Reading a nanobody interface on a LuxR family regulator

The surface covered by this nanobody combines a helical face of the target, carrying both oily and polar side chains, with neighbouring strands and loops. The target is a LuxR family transcriptional regulator from Bacteroidota, possibly one domain of it. All structures and effects on binding described here were computed, not measured.

Target sequence: MNRIHPQDMPFFLKFEQHVTNFYNDLTVDRIGQYKVQYDLRIRKKDGNYSRMLIQYIIVNHQGHDLKHSFHLHTDITHIKSEGKPHLSVIGLNGLPSYYNIQESITCIASKSLFTTREREILKGIVEGKSSRQLACELFVSIHTINSHRKNILAKGNVKTPLELVRKAITEGWI

Starting nanobody: QVQLVESGGGLVQPGRSLRLSCAASGYIIILSSSAWYRQAPGKQRELVASIFRFGFTLYADSVKGRFTISRDNGKNTVYLQMNSLKPEDTAVYYCNVNYGKYWGQGTQVTVSS

Residues are numbered sequentially along each chain, not by an antibody scheme. Every change was made in the binder, and each variant was built on and compared with the best design so far, called the current lead, which at first was the starting nanobody.

The first variant was F52I/Y99P. In CDR2, F52 lay against the target's F12, L13 and E16, and in CDR3, Y99 lay against its E16, Q17 and T20. The variant's predicted affinity was far below the current lead's. No reliable binding arrangement emerged. Two rings had left the helical face and proline restricted the backbone, but the effects could not be separated.

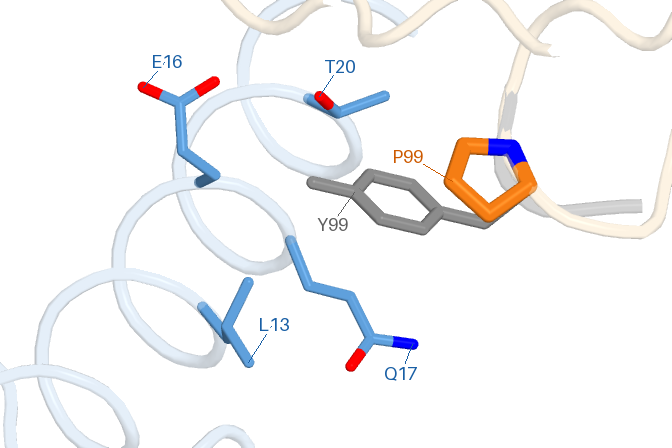
Y99P, overlaid on the earlier design's pose near target L13, E16, Q17 and T20, with the old side chain gray, the new one orange and target residues blue. Each close-up shows one of several predicted models, with close polar atoms joined by dashes; some don't hold up in repeat predictions, and the text doesn't count them.

S32R/L58E altered two marginal contacts: S32 in CDR1 grazed target T20, and L58 in CDR2 grazed target L13. The pair was predicted to weaken binding greatly. The model could not place this binder with confidence. A long arginine may not have fitted, or glutamate may have been ill suited to a leucine neighbour.

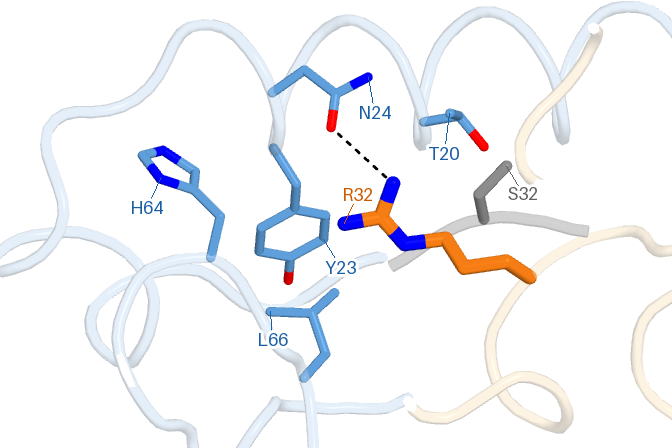
S32R with target T20, Y23, N24, H64 and L66.

Next came L31F/R53K. L31 in CDR1 rested on the target's Y23 and I31. R53 in CDR2 formed a salt bridge with target E16, hydrogen-bonded to its T20 and Y56, and pressed against its V19 and Y56. Modelled affinity worsened sharply, and the binder's position became uncertain. Lysine keeps the charge but offers fewer hydrogen bonds than arginine, while phenylalanine is bulkier than leucine; either could have been responsible.

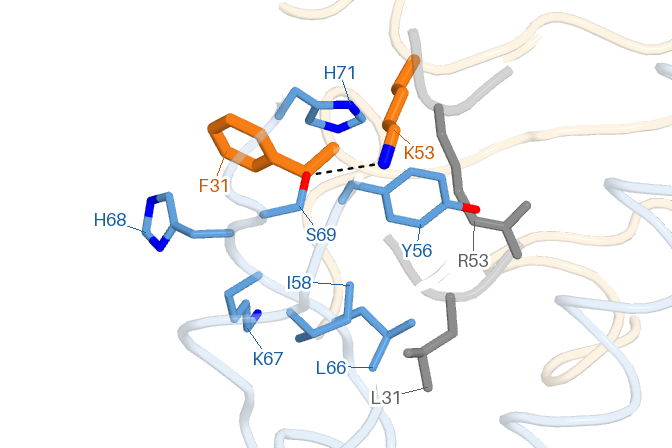
L31F/R53K with target Y56, I58, L66, K67, H68, S69 and H71.

F52Y added a hydroxyl to the ring that covered target F12, L13 and E16. With this change, the binder was expected to bind much less tightly. No dependable complex was obtained, so there were no contacts to explain why so small an addition cost so much.

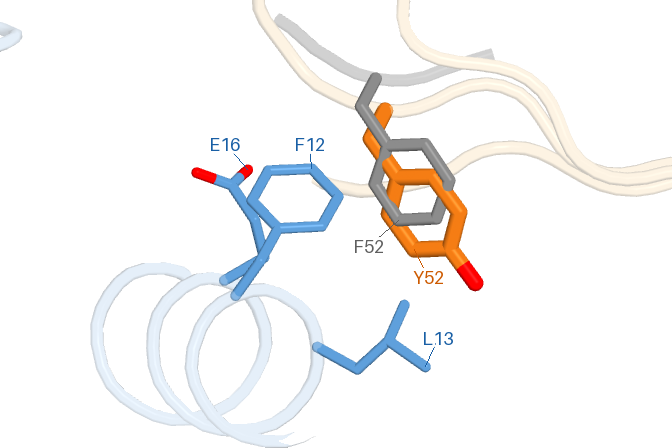
F52Y with target F12, L13 and E16.

F52Y/Y99N combined that hydroxyl with a smaller, polar replacement for Y99, whose ring spanned target E16, Q17 and T20. Together they improved predicted affinity, and the variant became the current lead. Y52 kept the same three partners as phenylalanine, N99 touched and hydrogen-bonded to target T20, and binder Y27 lost a hydrogen bond to target N24. Since F52Y alone had fared badly, Y99N made the difference in this background, perhaps because a compact amide suited the polar patch. This did not show that tyrosine was itself an advantage at 52.

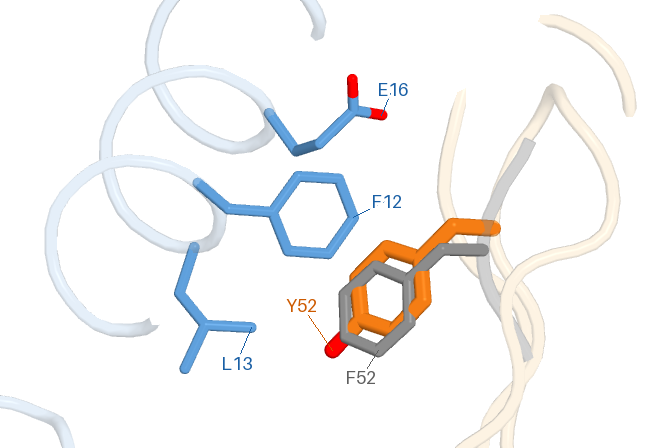
F52Y with target F12, L13 and E16.

In S32A/F54H, the outgoing serine sat against target T20, and the CDR2 phenylalanine against target M1, I54, H71 and H73. With both applied, the modelled interaction weakened greatly. A32 still met T20, while H54 hydrogen-bonded to target E16 and Y38 and lay among its Y38, I54, Y56 and H71. Binder Y27 regained its bond to target N24, but binder F56 traded target M9 for I54, and N99 lost its packing on T20. The new hydrogen bonds may not have repaid the cost of burying a polar ring, though S32A could have contributed.

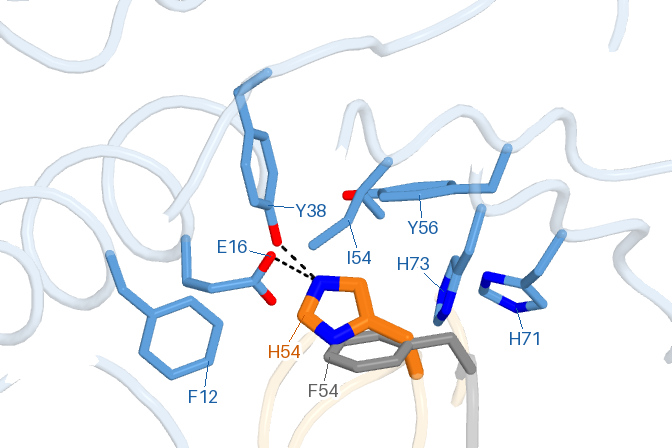
F54H with target F12, E16, Y38, I54, Y56, H71 and H73.

I30V/F56W shrank one side chain and enlarged another. I30 in CDR1 touched the target's I58 and H68, and F56 in CDR2 touched its M1, N2, I4, M9 and F12. Computed affinity was lower than the current lead's. V30 met target I58 and K67, and binder F54 picked up target Y38. W56 left M1 and M9 and reached the target's L40, I42 and I54. The tryptophan may have been too bulky, or the valine too short; reaching more residues did not ensure a better fit.

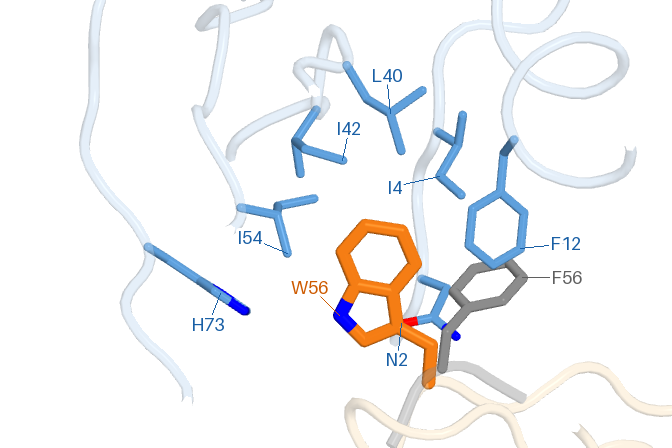
F56W with target N2, I4, F12, L40, I42, I54 and H73.

N99R replaced the asparagine that touched and hydrogen-bonded to target T20. It was predicted to weaken binding severely, leaving no trustworthy placement. Although the acidic target E16 was nearby, a long, charged side chain apparently could not do the job of a short amide.

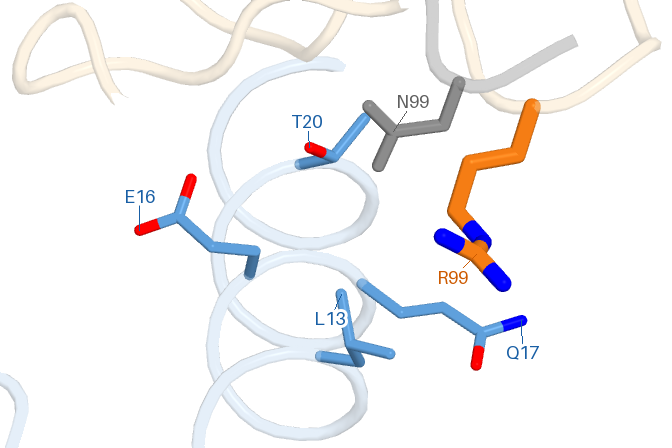
N99R with target L13, E16, Q17 and T20.

L58Y put an aromatic ring where leucine brushed target M9 and L13. Predicted affinity fell steeply. The binder shifted, Y58 found no lasting partner, and packing was lost between binder F56 and target M9 and between binder N99 and target T20. The ring probably did not fit this edge of the interface and disturbed contacts well beyond it.

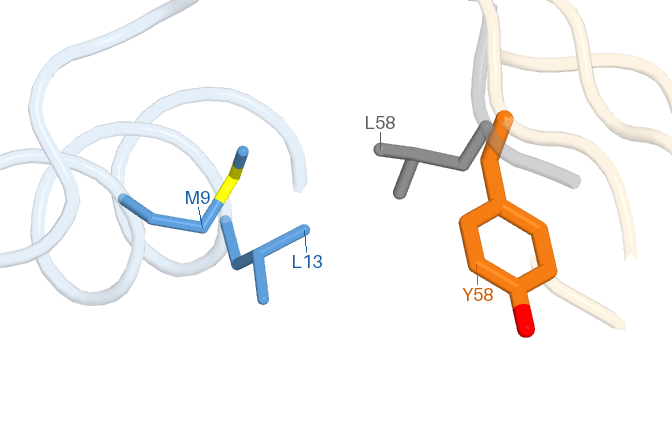
L58Y with target M9 and L13.

F54Y added a hydroxyl to the ring lying among target M1, I54, H71 and H73. The binder was expected to bind far less tightly, and its location on the target was unresolved. Taken with the histidine variant, this suggested that the site preferred a ring without polar atoms.

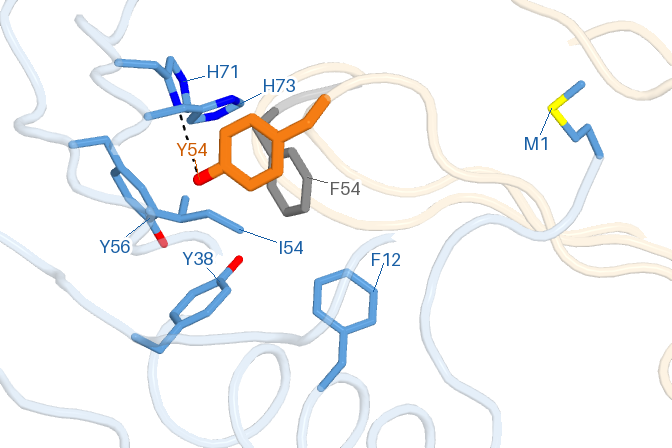
F54Y with target M1, F12, Y38, I54, Y56, H71 and H73.

S33P changed a CDR1 serine that only skimmed target T20. It improved predicted affinity and was carried forward in the current lead. P33 itself made just light contact with target E16 and T20. The gains appeared at binder N99, which now lay against target Q17 and hydrogen-bonded to its backbone and to target N21. Proline may have steadied CDR1 in a shape that let CDR3 sit better.

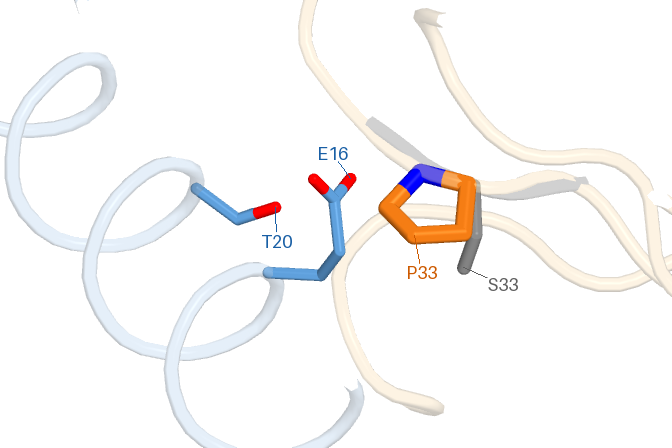
S33P with target E16 and T20.

Y27E/T57S involved two peripheral residues: Y27 in CDR1 brushed target T20 and N24, and T57 in CDR2 had no consistent partner. With these changes, the modelled interaction weakened greatly. E27 grazed target H64, S57 remained unengaged, and CDR1 rearranged. Binder I28 left target L66, binder I30 moved from target I58 and H68 to T20 and Y23, and the backbone of binder S32 hydrogen-bonded to T20. Losing the loop's original hydrophobic contacts was a plausible cause, though neither change was tested alone.

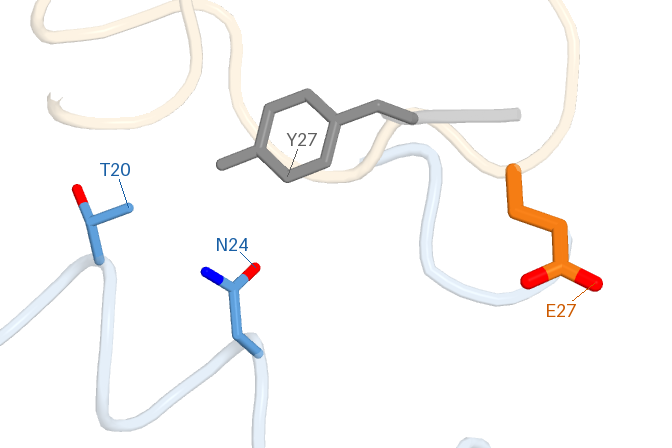
Y27E with target T20 and N24.

Y52I/T57D removed the ring over target F12, L13 and E16 and put a charge in place of the unengaged threonine. Predicted affinity was far lower than the current lead's, with no convincing complex. Both variants carrying isoleucine at 52 had fared badly, consistent with a need for a flat ring, but each included a second change.

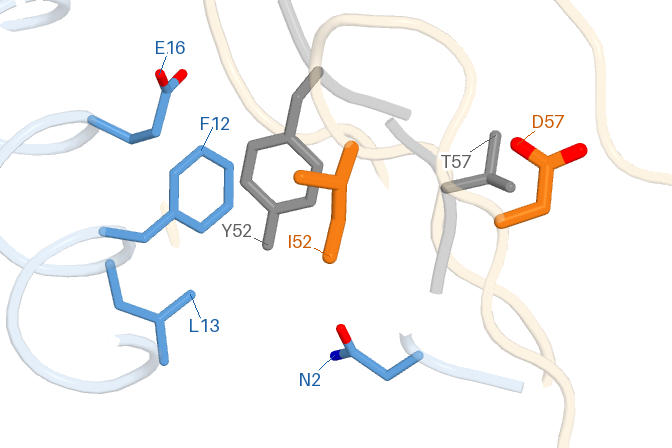
Y52I/T57D with target N2, F12, L13 and E16.

N98G deleted a CDR3 side chain that hydrogen-bonded to target N24. It was predicted to leave binding about the same, and the current lead was kept. G98 stayed in faint contact with target T20 and N24, while binder I30 gained target K67. The hydrogen bond may have been worth little, as is common where water can substitute, or the new contact may have offset its loss.

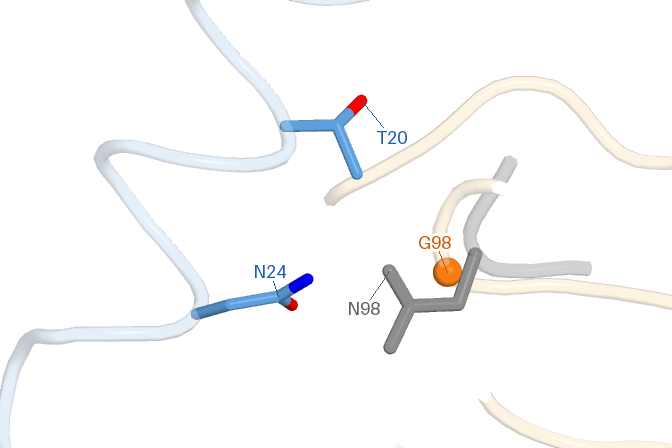
N98G with target T20 and N24.

Y27R/T57M placed longer side chains at the tyrosine skimming target T20 and N24 and at the threonine with no regular partner. Computed affinity dropped sharply, and no credible arrangement was found. The original residues' sparse contacts did not explain this; one or both may have supported the shape of their loops.

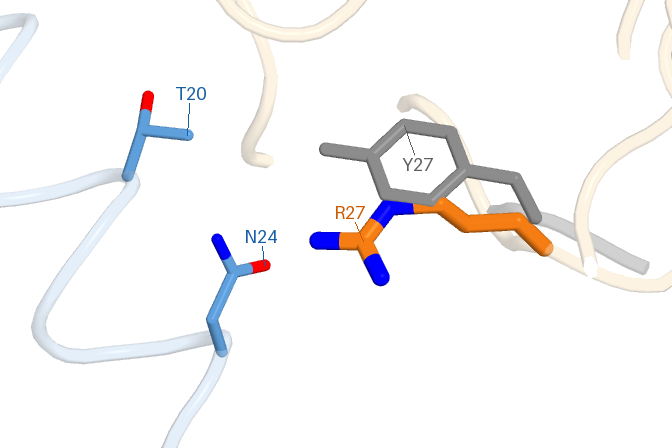
Y27R, overlaid on the earlier design's pose, with target T20 and N24.

I28P changed the CDR1 residue resting on target L66. With it, the binder was expected to bind more tightly, and this variant became the current lead. P28 kept the contact, and binder L31 now reached L66 too. Proline probably preserved a nonpolar surface while favouring a loop shape that closed around this leucine.

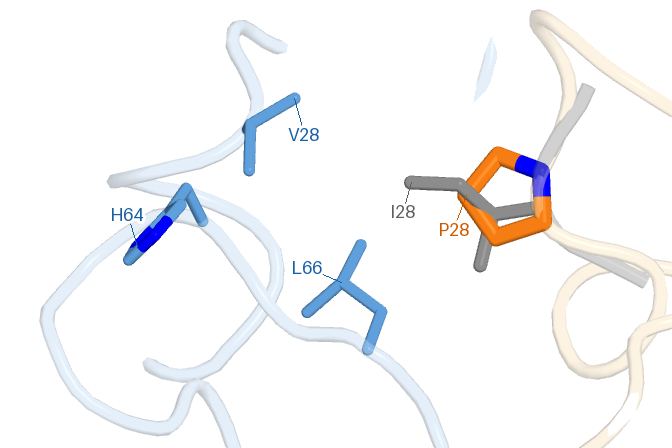
I28P with target V28, H64 and L66.

S32G/F56V trimmed S32, which lay against target T20, and F56, then touching target M1, I4 and F12. The pair improved predicted affinity and was adopted. G32 only grazed T20, but binder P33 now settled against it. V56 contacted target M9 and F12, and binder N99 lost its hydrogen bond to target N21. Smaller residues may have allowed a closer seating, which would fit the poorer results of variants with larger ones at both positions, but neither change could be credited alone.

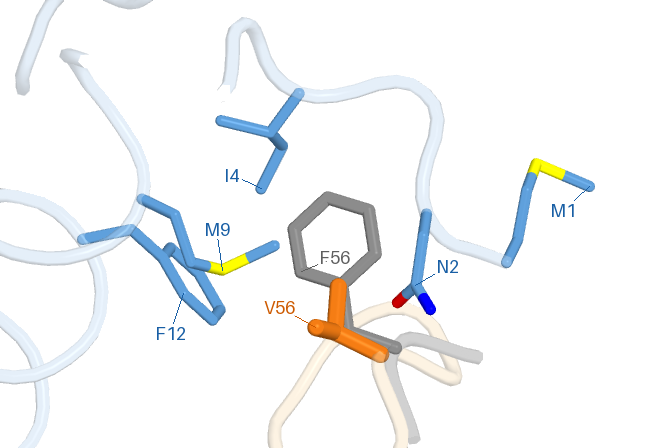
F56V with target M1, N2, I4, M9 and F12.

That variant was the best overall. It carried I28P/S32G/S33P/F52Y/F56V/Y99N, had a confidently modelled interface, and was predicted to bind far better than the starting nanobody.

Final nanobody: QVQLVESGGGLVQPGRSLRLSCAASGYPIILGPSAWYRQAPGKQRELVASIYRFGVTLYADSVKGRFTISRDNGKNTVYLQMNSLKPEDTAVYYCNVNNGKYWGQGTQVTVSS

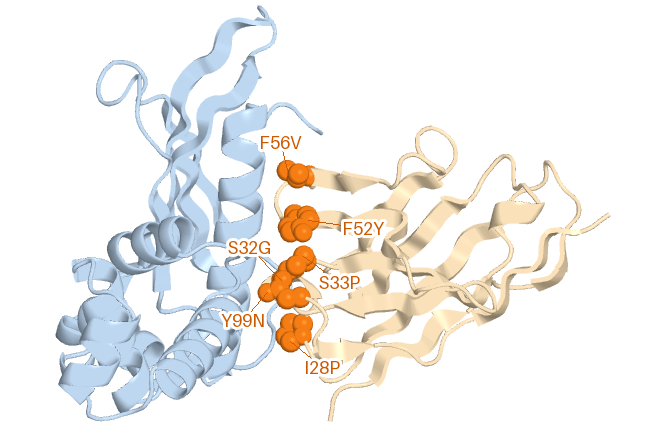
The whole final complex, with the target pale blue, the binder pale orange and side chains that differ from the start shown as orange spheres.

The predictions favoured a binder with two hydrophobic grips and a polar centre. In CDR1, P28, I30 and L31 gathered around target L66, with I30 and L31 also covering target I58, and L31 reaching target Y23 and I31. In CDR2, an aromatic residue at 52 covered target F12, L13 and E16, while F54 lay against target I54, Y56 and H71. Modest aliphatic residues, V56 and L58, met target M9, F12 and L13. Between the grips, binder R53 paired with target E16 and hydrogen-bonded to target Y56, and binder N99 engaged target Q17 and T20. The bond from binder N98 to target N24 appeared dispensable.

The clearest single gains in predicted binding came from prolines at 28 and 33, and from asparagine at 99 alongside Y52. The predictions argued against a polar ring at 54, tyrosine at 58 and arginine at 99. More tentatively, because the changes came in pairs, they favoured small residues at 32 and 56 and leaving Y27, L31, R53 and T57 alone. Overall, they favoured well-shaped loops and closely fitting side chains over added bulk or charge.